The starting design is an antibody Fv modelled against the urease accessory protein UreE from Oscillatoriales, possibly a single domain of it. All structures and changes in binding described here are computed, not measured in the lab.

Target sequence: MLVFTQKLAPDLDRIPDWTIALTAEQRTKTRQHIDIPGADRMTLCLDRGVNISEGDRLISETGDKVVAIVAQPEPVITVTAQTNLDLIRAAYHLGNRHVPLEITSQYLRLEPDGVLADLLIKLGCHVTQEIAPFYPDRGAYHGHDH

Starting design: VH: EVQLQQSGPELVQPGASVKISCKTSGYTITDRYIHWVKQSHGKSLEWIGGIDPEDDKTSYKQSFKDKATLTVDKSSSTAYMELNSLTSEDSAVYYCATGQFRYWGQGTLVTVSA VL: DILLTQSPAILSVSPGERVSFSCRASQSVEFYLHWFQQRINGSPRLLIEYILHPASGIPSRFSGSGSGTDFTLTINSVESEDIADYYCQQTGSSIITFGSGTKLEIK

In silico complex, binder last:
Amino acid sequence: MLVFTQKLAPDLDRIPDWTIALTAEQRTKTRQHIDIPGADRMTLCLDRGVNISEGDRLISETGDKVVAIVAQPEPVITVTAQTNLDLIRAAYHLGNRHVPLEITSQYLRLEPDGVLADLLIKLGCHVTQEIAPFYPDRGAYHGHDH
Amino acid sequence: EVQLQQSGPELVQPGASVKISCKTSGYTITDRYIHWVKQSHGKSLEWIGGIDPEDDKTSYKQSFKDKATLTVDKSSSTAYMELNSLTSEDSAVYYCATGQFRYWGQGTLVTVSA
Amino acid sequence: DILLTQSPAILSVSPGERVSFSCRASQSVEFYLHWFQQRINGSPRLLIEYILHPASGIPSRFSGSGSGTDFTLTINSVESEDIADYYCQQTGSSIITFGSGTKLEIK
Repeated sequence: MLVFTQKLAPDLDRIPDWTIALTAEQRTKTRQHIDIPGADRMTLCLDRGVNISEGDRLISETGDKVVAIVAQPEPVITVTAQTNLDLIRAAYHLGNRHVPLEITSQYLRLEPDGVLADLLIKLGCHVTQEIAPFYPDRGAYHGHDH
Repeated sequence: EVQLQQSGPELVQPGASVKISCKTSGYTITDRYIHWVKQSHGKSLEWIGGIDPEDDKTSYKQSFKDKATLTVDKSSSTAYMELNSLTSEDSAVYYCATGQFRYWGQGTLVTVSA
Repeated sequence: DILLTQSPAILSVSPGERVSFSCRASQSVEFYLHWFQQRINGSPRLLIEYILHPASGIPSRFSGSGSGTDFTLTINSVESEDIADYYCQQTGSSIITFGSGTKLEIK
């Protein structure tokens, strides 16, 4: 059983032994078990408050194994609009509902939700369901237990 | 910096065996699973199998279970693949790879003379 | 074993054109789909892992997309150095398989 306990410093040039894909939700968990096809199971056991981001490298408790993290492609709703103002308004309405959002100058992304998709269409947005990496902002509105 | 150096080309007779080496450098050999891949001329890549150098556990594609034998010599940081009972269908380039296929050897051409 | 079928077998395009390579799996491989480039006389090179993540040092003109059984590799603006064979690969089962390959030619 491999246990990974710390993030490597960004400037350390260690070659990863594995690359694993984690969803946005999985990247919020400091303790979890991960099954890698064709490899041993591993456990992430990071200190509380440690955030996992794409490109992070984690080191094993023994110090000799490294895993690199990428964002697992997952179901998302991608939101576009004809004007930047419409997109900004959509982000405001979704923020009022405490929706975890990926916000960019060209689109928004959120977890699939039929009710929110209908809202976004009513706001004049174009909504597409697709499989993509998801990078929600952690923002000041996030809950302590989330 | 990670390098896989394979042994040179082999010209062999039908029915013989050949042993291809894959010497690793730039990392500790027990850290990574080692894969072997066949590529016949003008054809796609075909996974043969792999070996975990930590415990010598192997996995083989079914069609290669009786054809290929994978081993590792930890002291020399070298992986080996032996192919037995060679036929013309075994003529191909053979690769070793590691790091989830990030690093590949240069390939070893095996030619089984008709 | 999971069969990966690539189409077309040969793509012939002009420099600067956008090109797409198709890979279809016989059953779902979830997100365990990867892409490789192989130039003539060269070893395979990892381009894209987990459908859409470029490997280290891969130019931004390469991208991947798809899900489940249908996957696409795209070169946004083909350059002469992109002449190569392209393969998809799945690692979602204990038996790893590669696609049939697509050869890219420049007119």

Numbering runs sequentially along each chain, not by an antibody scheme. Binder residues are labelled VH or VL, and unlabelled residues are the target's.

CDR-H1 and CDR-H3 lie along the stretch from Ile15 to Thr19, with CDR-H1 also reaching Lys65. In CDR-L2, VL Tyr50 hydrogen-bonds to the Thr19 backbone and rests on Ala21 and Val70, while its neighbours cover Ala71, Pro73 and Pro133. CDR-L1 meets Ala21, Pro37, Gln72 and Pro73. This design is the first baseline.

## Variant 1: VH 26 and 100

VH Gly26Trp replaces a residue with no stable contact, and VH Gln100Gly one that lies against Trp18 and hydrogen-bonds to the Thr19 backbone. With both made, recognition of the target is predicted to continue essentially unaltered, so the baseline stays. The tryptophan only grazes Asp17 and the glycine holds no contact, suggesting that the glutamine is dispensable here.

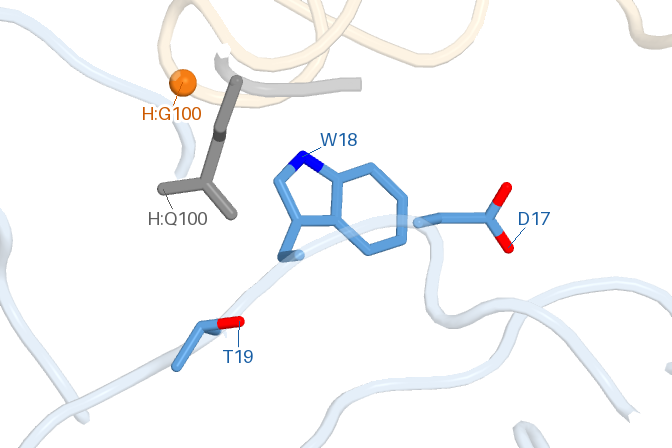
VH Gln100Gly near Asp17, Trp18 and Thr19, with the old side chain gray, the new orange and target residues blue. Dashes in these pictures mark polar contacts in a single prediction; the text follows the consensus of the predictions, so the two can differ.

## Variant 2: VH 103 and VL 94

VH Tyr103Arg changes a ring resting on Ile15, and VL Ser94Thr a CDR-L3 residue without steady contact. Predicted affinity turns out higher, and both enter the baseline. The arginine merely brushes Ile15 and the threonine remains unengaged, so their own contacts do not explain the gain. Elsewhere, VH Tyr33 now meets Gly38 and VH Gln100 meets Ile36.

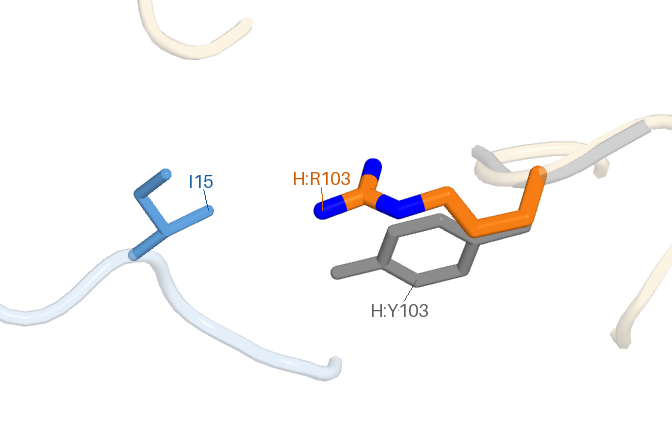
VH Tyr103Arg beside Ile15, with the old binder overlaid on the new pose.

## Variant 3: VL 31

VL Phe31Pro replaces a ring spanning Ala21, Gln72 and Pro73. Binding-wise, the variant is predicted to be impaired, and it is dropped. Proline reaches only Gln72, and VH Tyr33 loses Gly38. Reduced coverage of this patch, or proline's constraint on the CDR-L1 backbone, may be the cause.

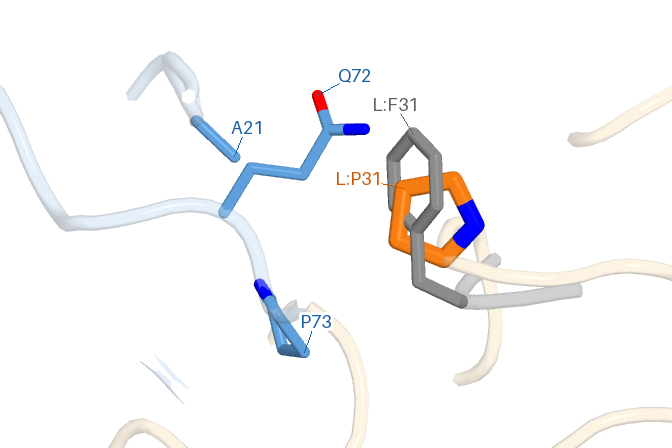
VL Phe31Pro with Ala21, Gln72 and Pro73.

## Variant 4: VH 33 and VL 53

VH Tyr33Lys alters a residue lying on Gly38 and Ala39. VL His53Tyr alters one that touches Val70 and Ala71 and hydrogen-bonds to the latter's backbone. Recognition is expected to stay much the same, and neither is kept. The lysine hydrogen-bonds with Ala39 and Asp40, while the tyrosine preserves the Ala71 bond. Small losses elsewhere, including VL Ile51 against Pro73, may offset any benefit.

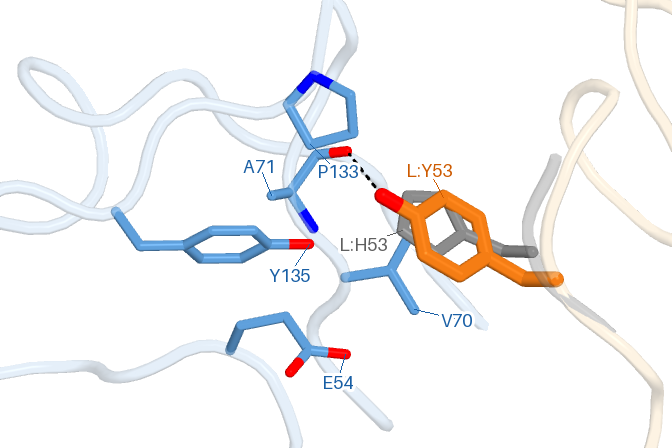
VL His53Tyr among Glu54, Val70, Ala71, Pro133 and Tyr135.

## Variant 5: VH 32 and 102

VH Arg32Gln removes a salt bridge to Asp17, and VH Arg102Tyr changes a side chain hydrogen-bonded to Thr19. Computed affinity turns out far lower, and the baseline stands. The glutamine scarcely reaches Asp17 and Trp18. The tyrosine contacts Trp18 and still bonds to Thr19, but VL Tyr50 loses its packing there. Removing two positive charges near Asp17 is a plausible cause, though the substitutions cannot be separated.

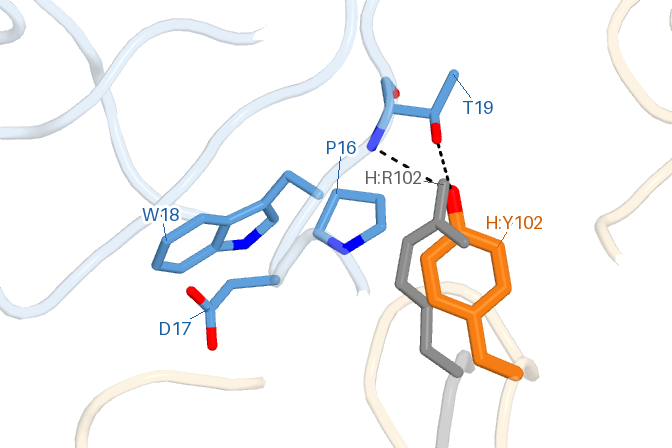
VH Arg102Tyr along Pro16, Asp17, Trp18 and Thr19.

## Variant 6: VH 102

VH Arg102Lys acts alone on the arginine that touches and hydrogen-bonds to Thr19. In predicted binding the variant is improved, and it becomes the baseline. Lysine keeps the bond and also lies against Asp17 and Trp18. Its slimmer, still positive side chain may follow this stretch more closely.

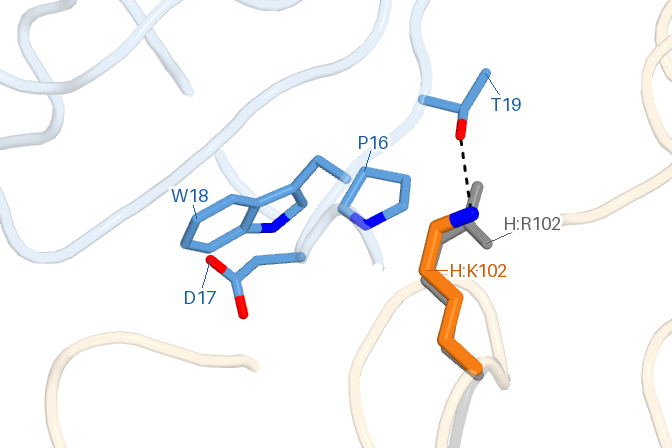
VH Arg102Lys along Pro16, Asp17, Trp18 and Thr19.

## Variant 7: VH 102 and VL 53

VH Lys102Arg reverts the residue spanning Asp17 to Thr19, and VL His53Tyr again changes the ring on Val70 and Ala71. Modelled recognition continues about unaltered, so the baseline is retained. Arginine holds Trp18 and Thr19 but not Asp17, and tyrosine reproduces the histidine's contacts. Lysine's advantage may therefore depend on context, or the tyrosine may compensate.

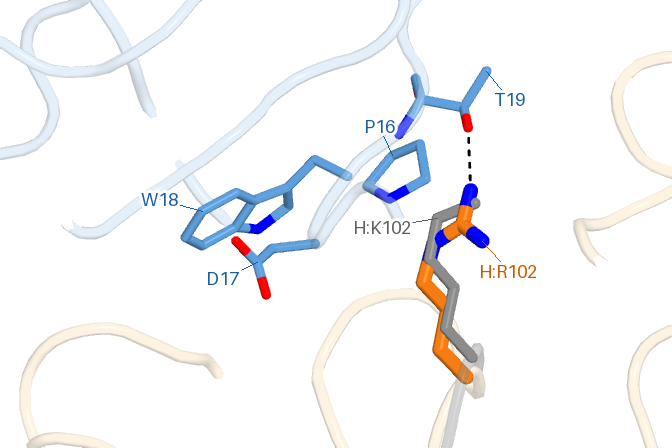
VH Lys102Arg beside Pro16, Asp17, Trp18 and Thr19.

## Variant 8: VH 33 and VL 51

VH Tyr33Leu changes a residue covering Gly38 and Ala39, with a backbone hydrogen bond to Asp40. VL Ile51Tyr changes one resting on Pro73. Predicted affinity is about unchanged, and neither is adopted. Both new side chains preserve the packing, although the Asp40 bond goes and VL Ser67 leaves Ile131. These positions seem tolerant of different shapes.

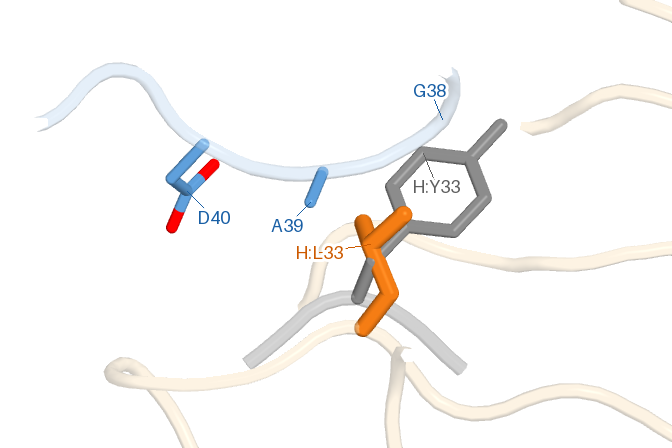
VH Tyr33Leu with Gly38, Ala39 and Asp40.

## Variant 9: VH 31 and 33

VH Asp31Gly removes a salt bridge to Lys65, and VH Tyr33Lys replaces the ring on Gly38 and Ala39. Binding is predicted to be improved, and both join the baseline. The glycine makes only glancing contacts and the lysine rests on Ala39, while VH Arg32 gains a hydrogen bond to the Asp64 backbone.

Exchanging an acid for a base may suit a surface bearing Asp17, Asp40 and Asp64. VH Tyr33Lys brought no predicted gain in variant 4, which hints at a role for the glycine, but neither substitution is tested alone.

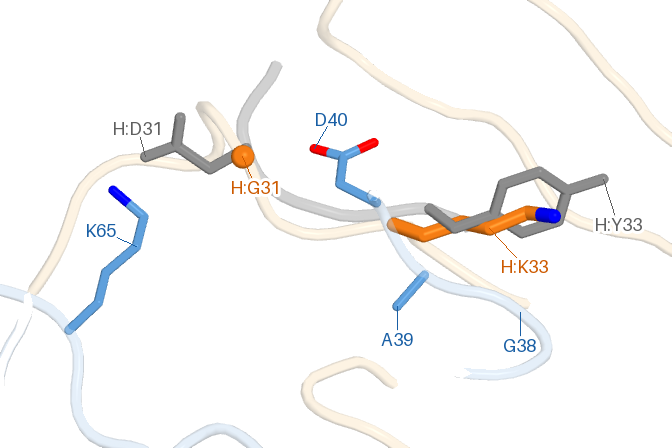
VH Asp31Gly and VH Tyr33Lys near Gly38, Ala39, Asp40 and Lys65.

## Variant 10: VH 33

VH Lys33His changes the residue on Ala39. Recognition of the target is expected to remain about level, and the lysine stays. Histidine makes the same contact, while VH Arg32 trades its Asp64 bond for packing on Asp17. A full positive charge appears unnecessary at VH 33.

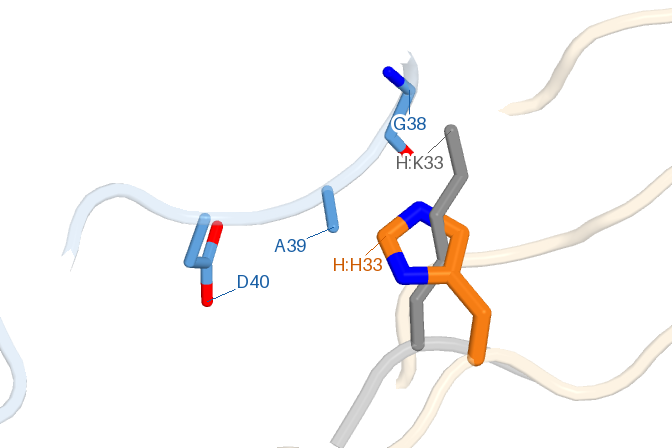
VH Lys33His with Gly38, Ala39 and Asp40.

## Variant 11: VL 31 and 56

VL Phe31Val shrinks the side chain over Ala21, Gln72 and Pro73, and VL Ser56Arg replaces a hydrogen-bond partner of the Leu12 backbone. Computed affinity turns out about the same, leaving the baseline in place. Valine retains Gln72 and, unlike proline, Pro73. The arginine forms a salt bridge with Asp13 and meets Ile15, but CDR-H3 loses Ile15 and Pro16, so gains and losses may cancel.

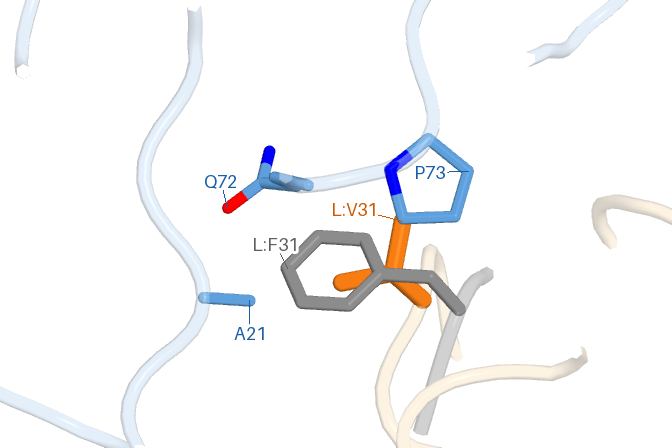
VL Phe31Val with Ala21, Gln72 and Pro73.

## Variant 12: VH 32 and VL 32

VH Arg32Ser replaces a residue that pairs with Asp17, bonds to Asp64 and touches Trp18 and Lys65. VL Tyr32Asn replaces the ring on Pro37. Predicted binding is essentially unchanged, and neither is kept. The serine only skims Trp18 and Asp40, and the asparagine has no stable partner. Relieving repulsion from Lys65, which VH Tyr27 now contacts, may compensate. This points toward VH 102 as the trouble in variant 5, although the baseline has since changed.

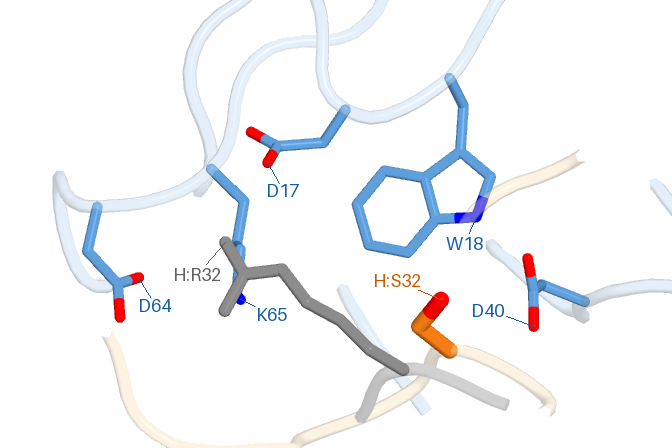
VH Arg32Ser among Asp17, Trp18, Asp40, Asp64 and Lys65.

## Variant 13: VH 102 and VL 51

VH Lys102Asp reverses the charge of a residue now running from Ile15 to Thr19, and VL Ile51Val shortens one on Pro73. Recognition is predicted to deteriorate, and the variant is set aside. The pose shifts: the aspartate keeps only Trp18, the valine loses contact, and VH Arg32 parts from Asp17. An acid near Asp17 is the likelier cause, since VL 51 also loses Pro73 in variants 4 and 7 without a predicted penalty.

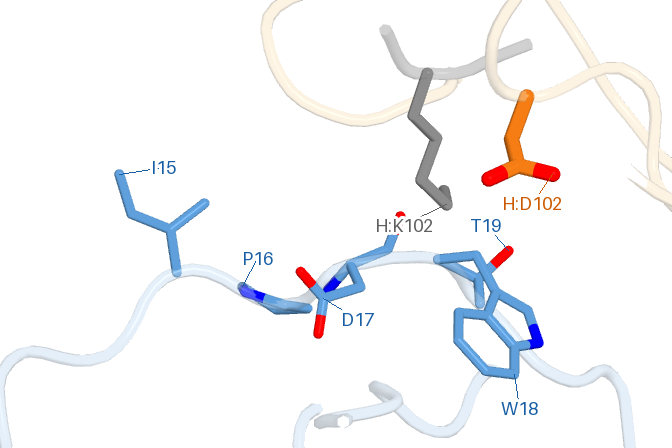
VH Lys102Asp along Ile15, Pro16, Asp17, Trp18 and Thr19.

## Variant 14: VH 31 and VL 32

VH Gly31Ser adds a side chain where glycine grazes Leu2, Trp18, Asp40 and Lys65, and VL Tyr32Leu changes the residue on Pro37. Modelled affinity is about unchanged, so the baseline holds. Serine remains peripheral and leucine still covers Pro37, while VH Arg32 loses Trp18 and Asp64. A small neutral residue appears sufficient at VH 31.

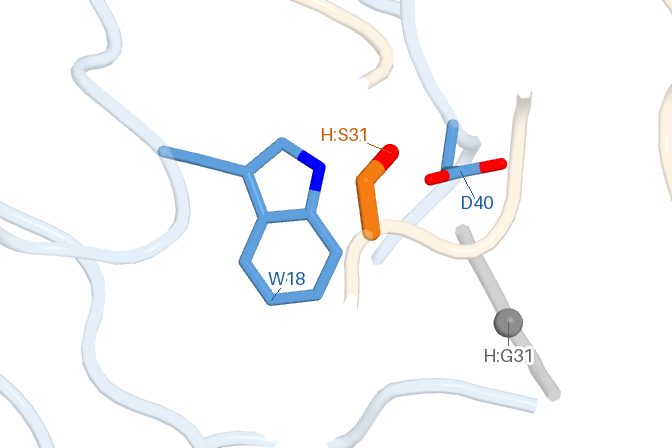
VH Gly31Ser near Trp18 and Asp40, with the old binder overlaid on the new pose.

## Variant 15: VH 52 and VL 32

VH Asp52Gln neutralizes an acid close to Asp40, and VL Tyr32Arg again replaces the ring on Pro37. Binding-wise, the variant is predicted to be about unchanged, and it is not carried forward. The glutamine just reaches Ala39, and the arginine brushes Asp35 and Pro37. Either the repulsion is minor or its relief is offset by looser packing.

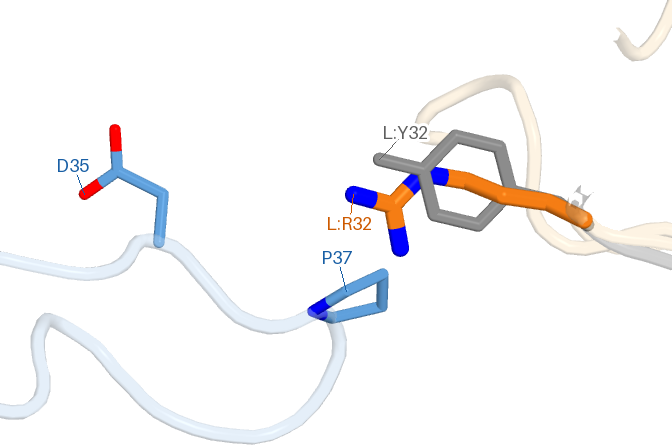
VL Tyr32Arg beside Asp35 and Pro37.

## What this target wants

The best design is variant 9, carrying VH Asp31Gly, VH Tyr33Lys, VH Arg102Lys, VH Tyr103Arg and VL Ser94Thr. It is predicted to bind far better than the start, and its interface is modelled with confidence.

Final design: VH: EVQLQQSGPELVQPGASVKISCKTSGYTITGRKIHWVKQSHGKSLEWIGGIDPEDDKTSYKQSFKDKATLTVDKSSSTAYMELNSLTSEDSAVYYCATGQFKRWGQGTLVTVSA VL: DILLTQSPAILSVSPGERVSFSCRASQSVEFYLHWFQQRINGSPRLLIEYILHPASGIPSRFSGSGSGTDFTLTINSVESEDIADYYCQQTGSTIITFGSGTKLEIK

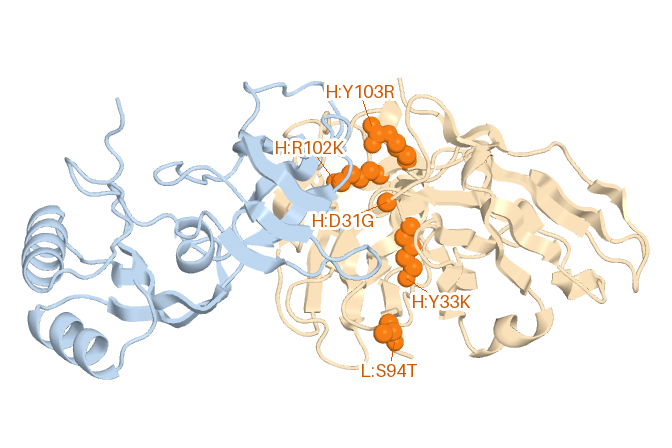
The whole final complex, with the target pale blue, the binder pale orange and side chains that differ from the start as orange spheres.

The predictions favor a long, positive side chain at VH 102, preferably lysine, lying along Ile15 to Trp18 and hydrogen-bonding to Thr19. At VL 31 they favor a nonpolar residue that reaches both Gln72 and Pro73. VL Tyr50 and VL Leu52 cover Thr19, Val70, Pro73 and Pro133, but are never varied, so their importance is inferred from contacts alone. Histidine or tyrosine at VL 53 can bond to the Ala71 backbone.

Around the target's aspartates, the predictions lean toward a more positive VH, with a small neutral residue at VH 31 and arginine at VH 103, though each arrives with a second substitution. VH 33 and VL 32 accept varied side chains, and a new salt bridge at the rim need not help. The choices to avoid are proline at VL 31, losing both positive charges at VH 32 and 102 together, and probably an acid at VH 102.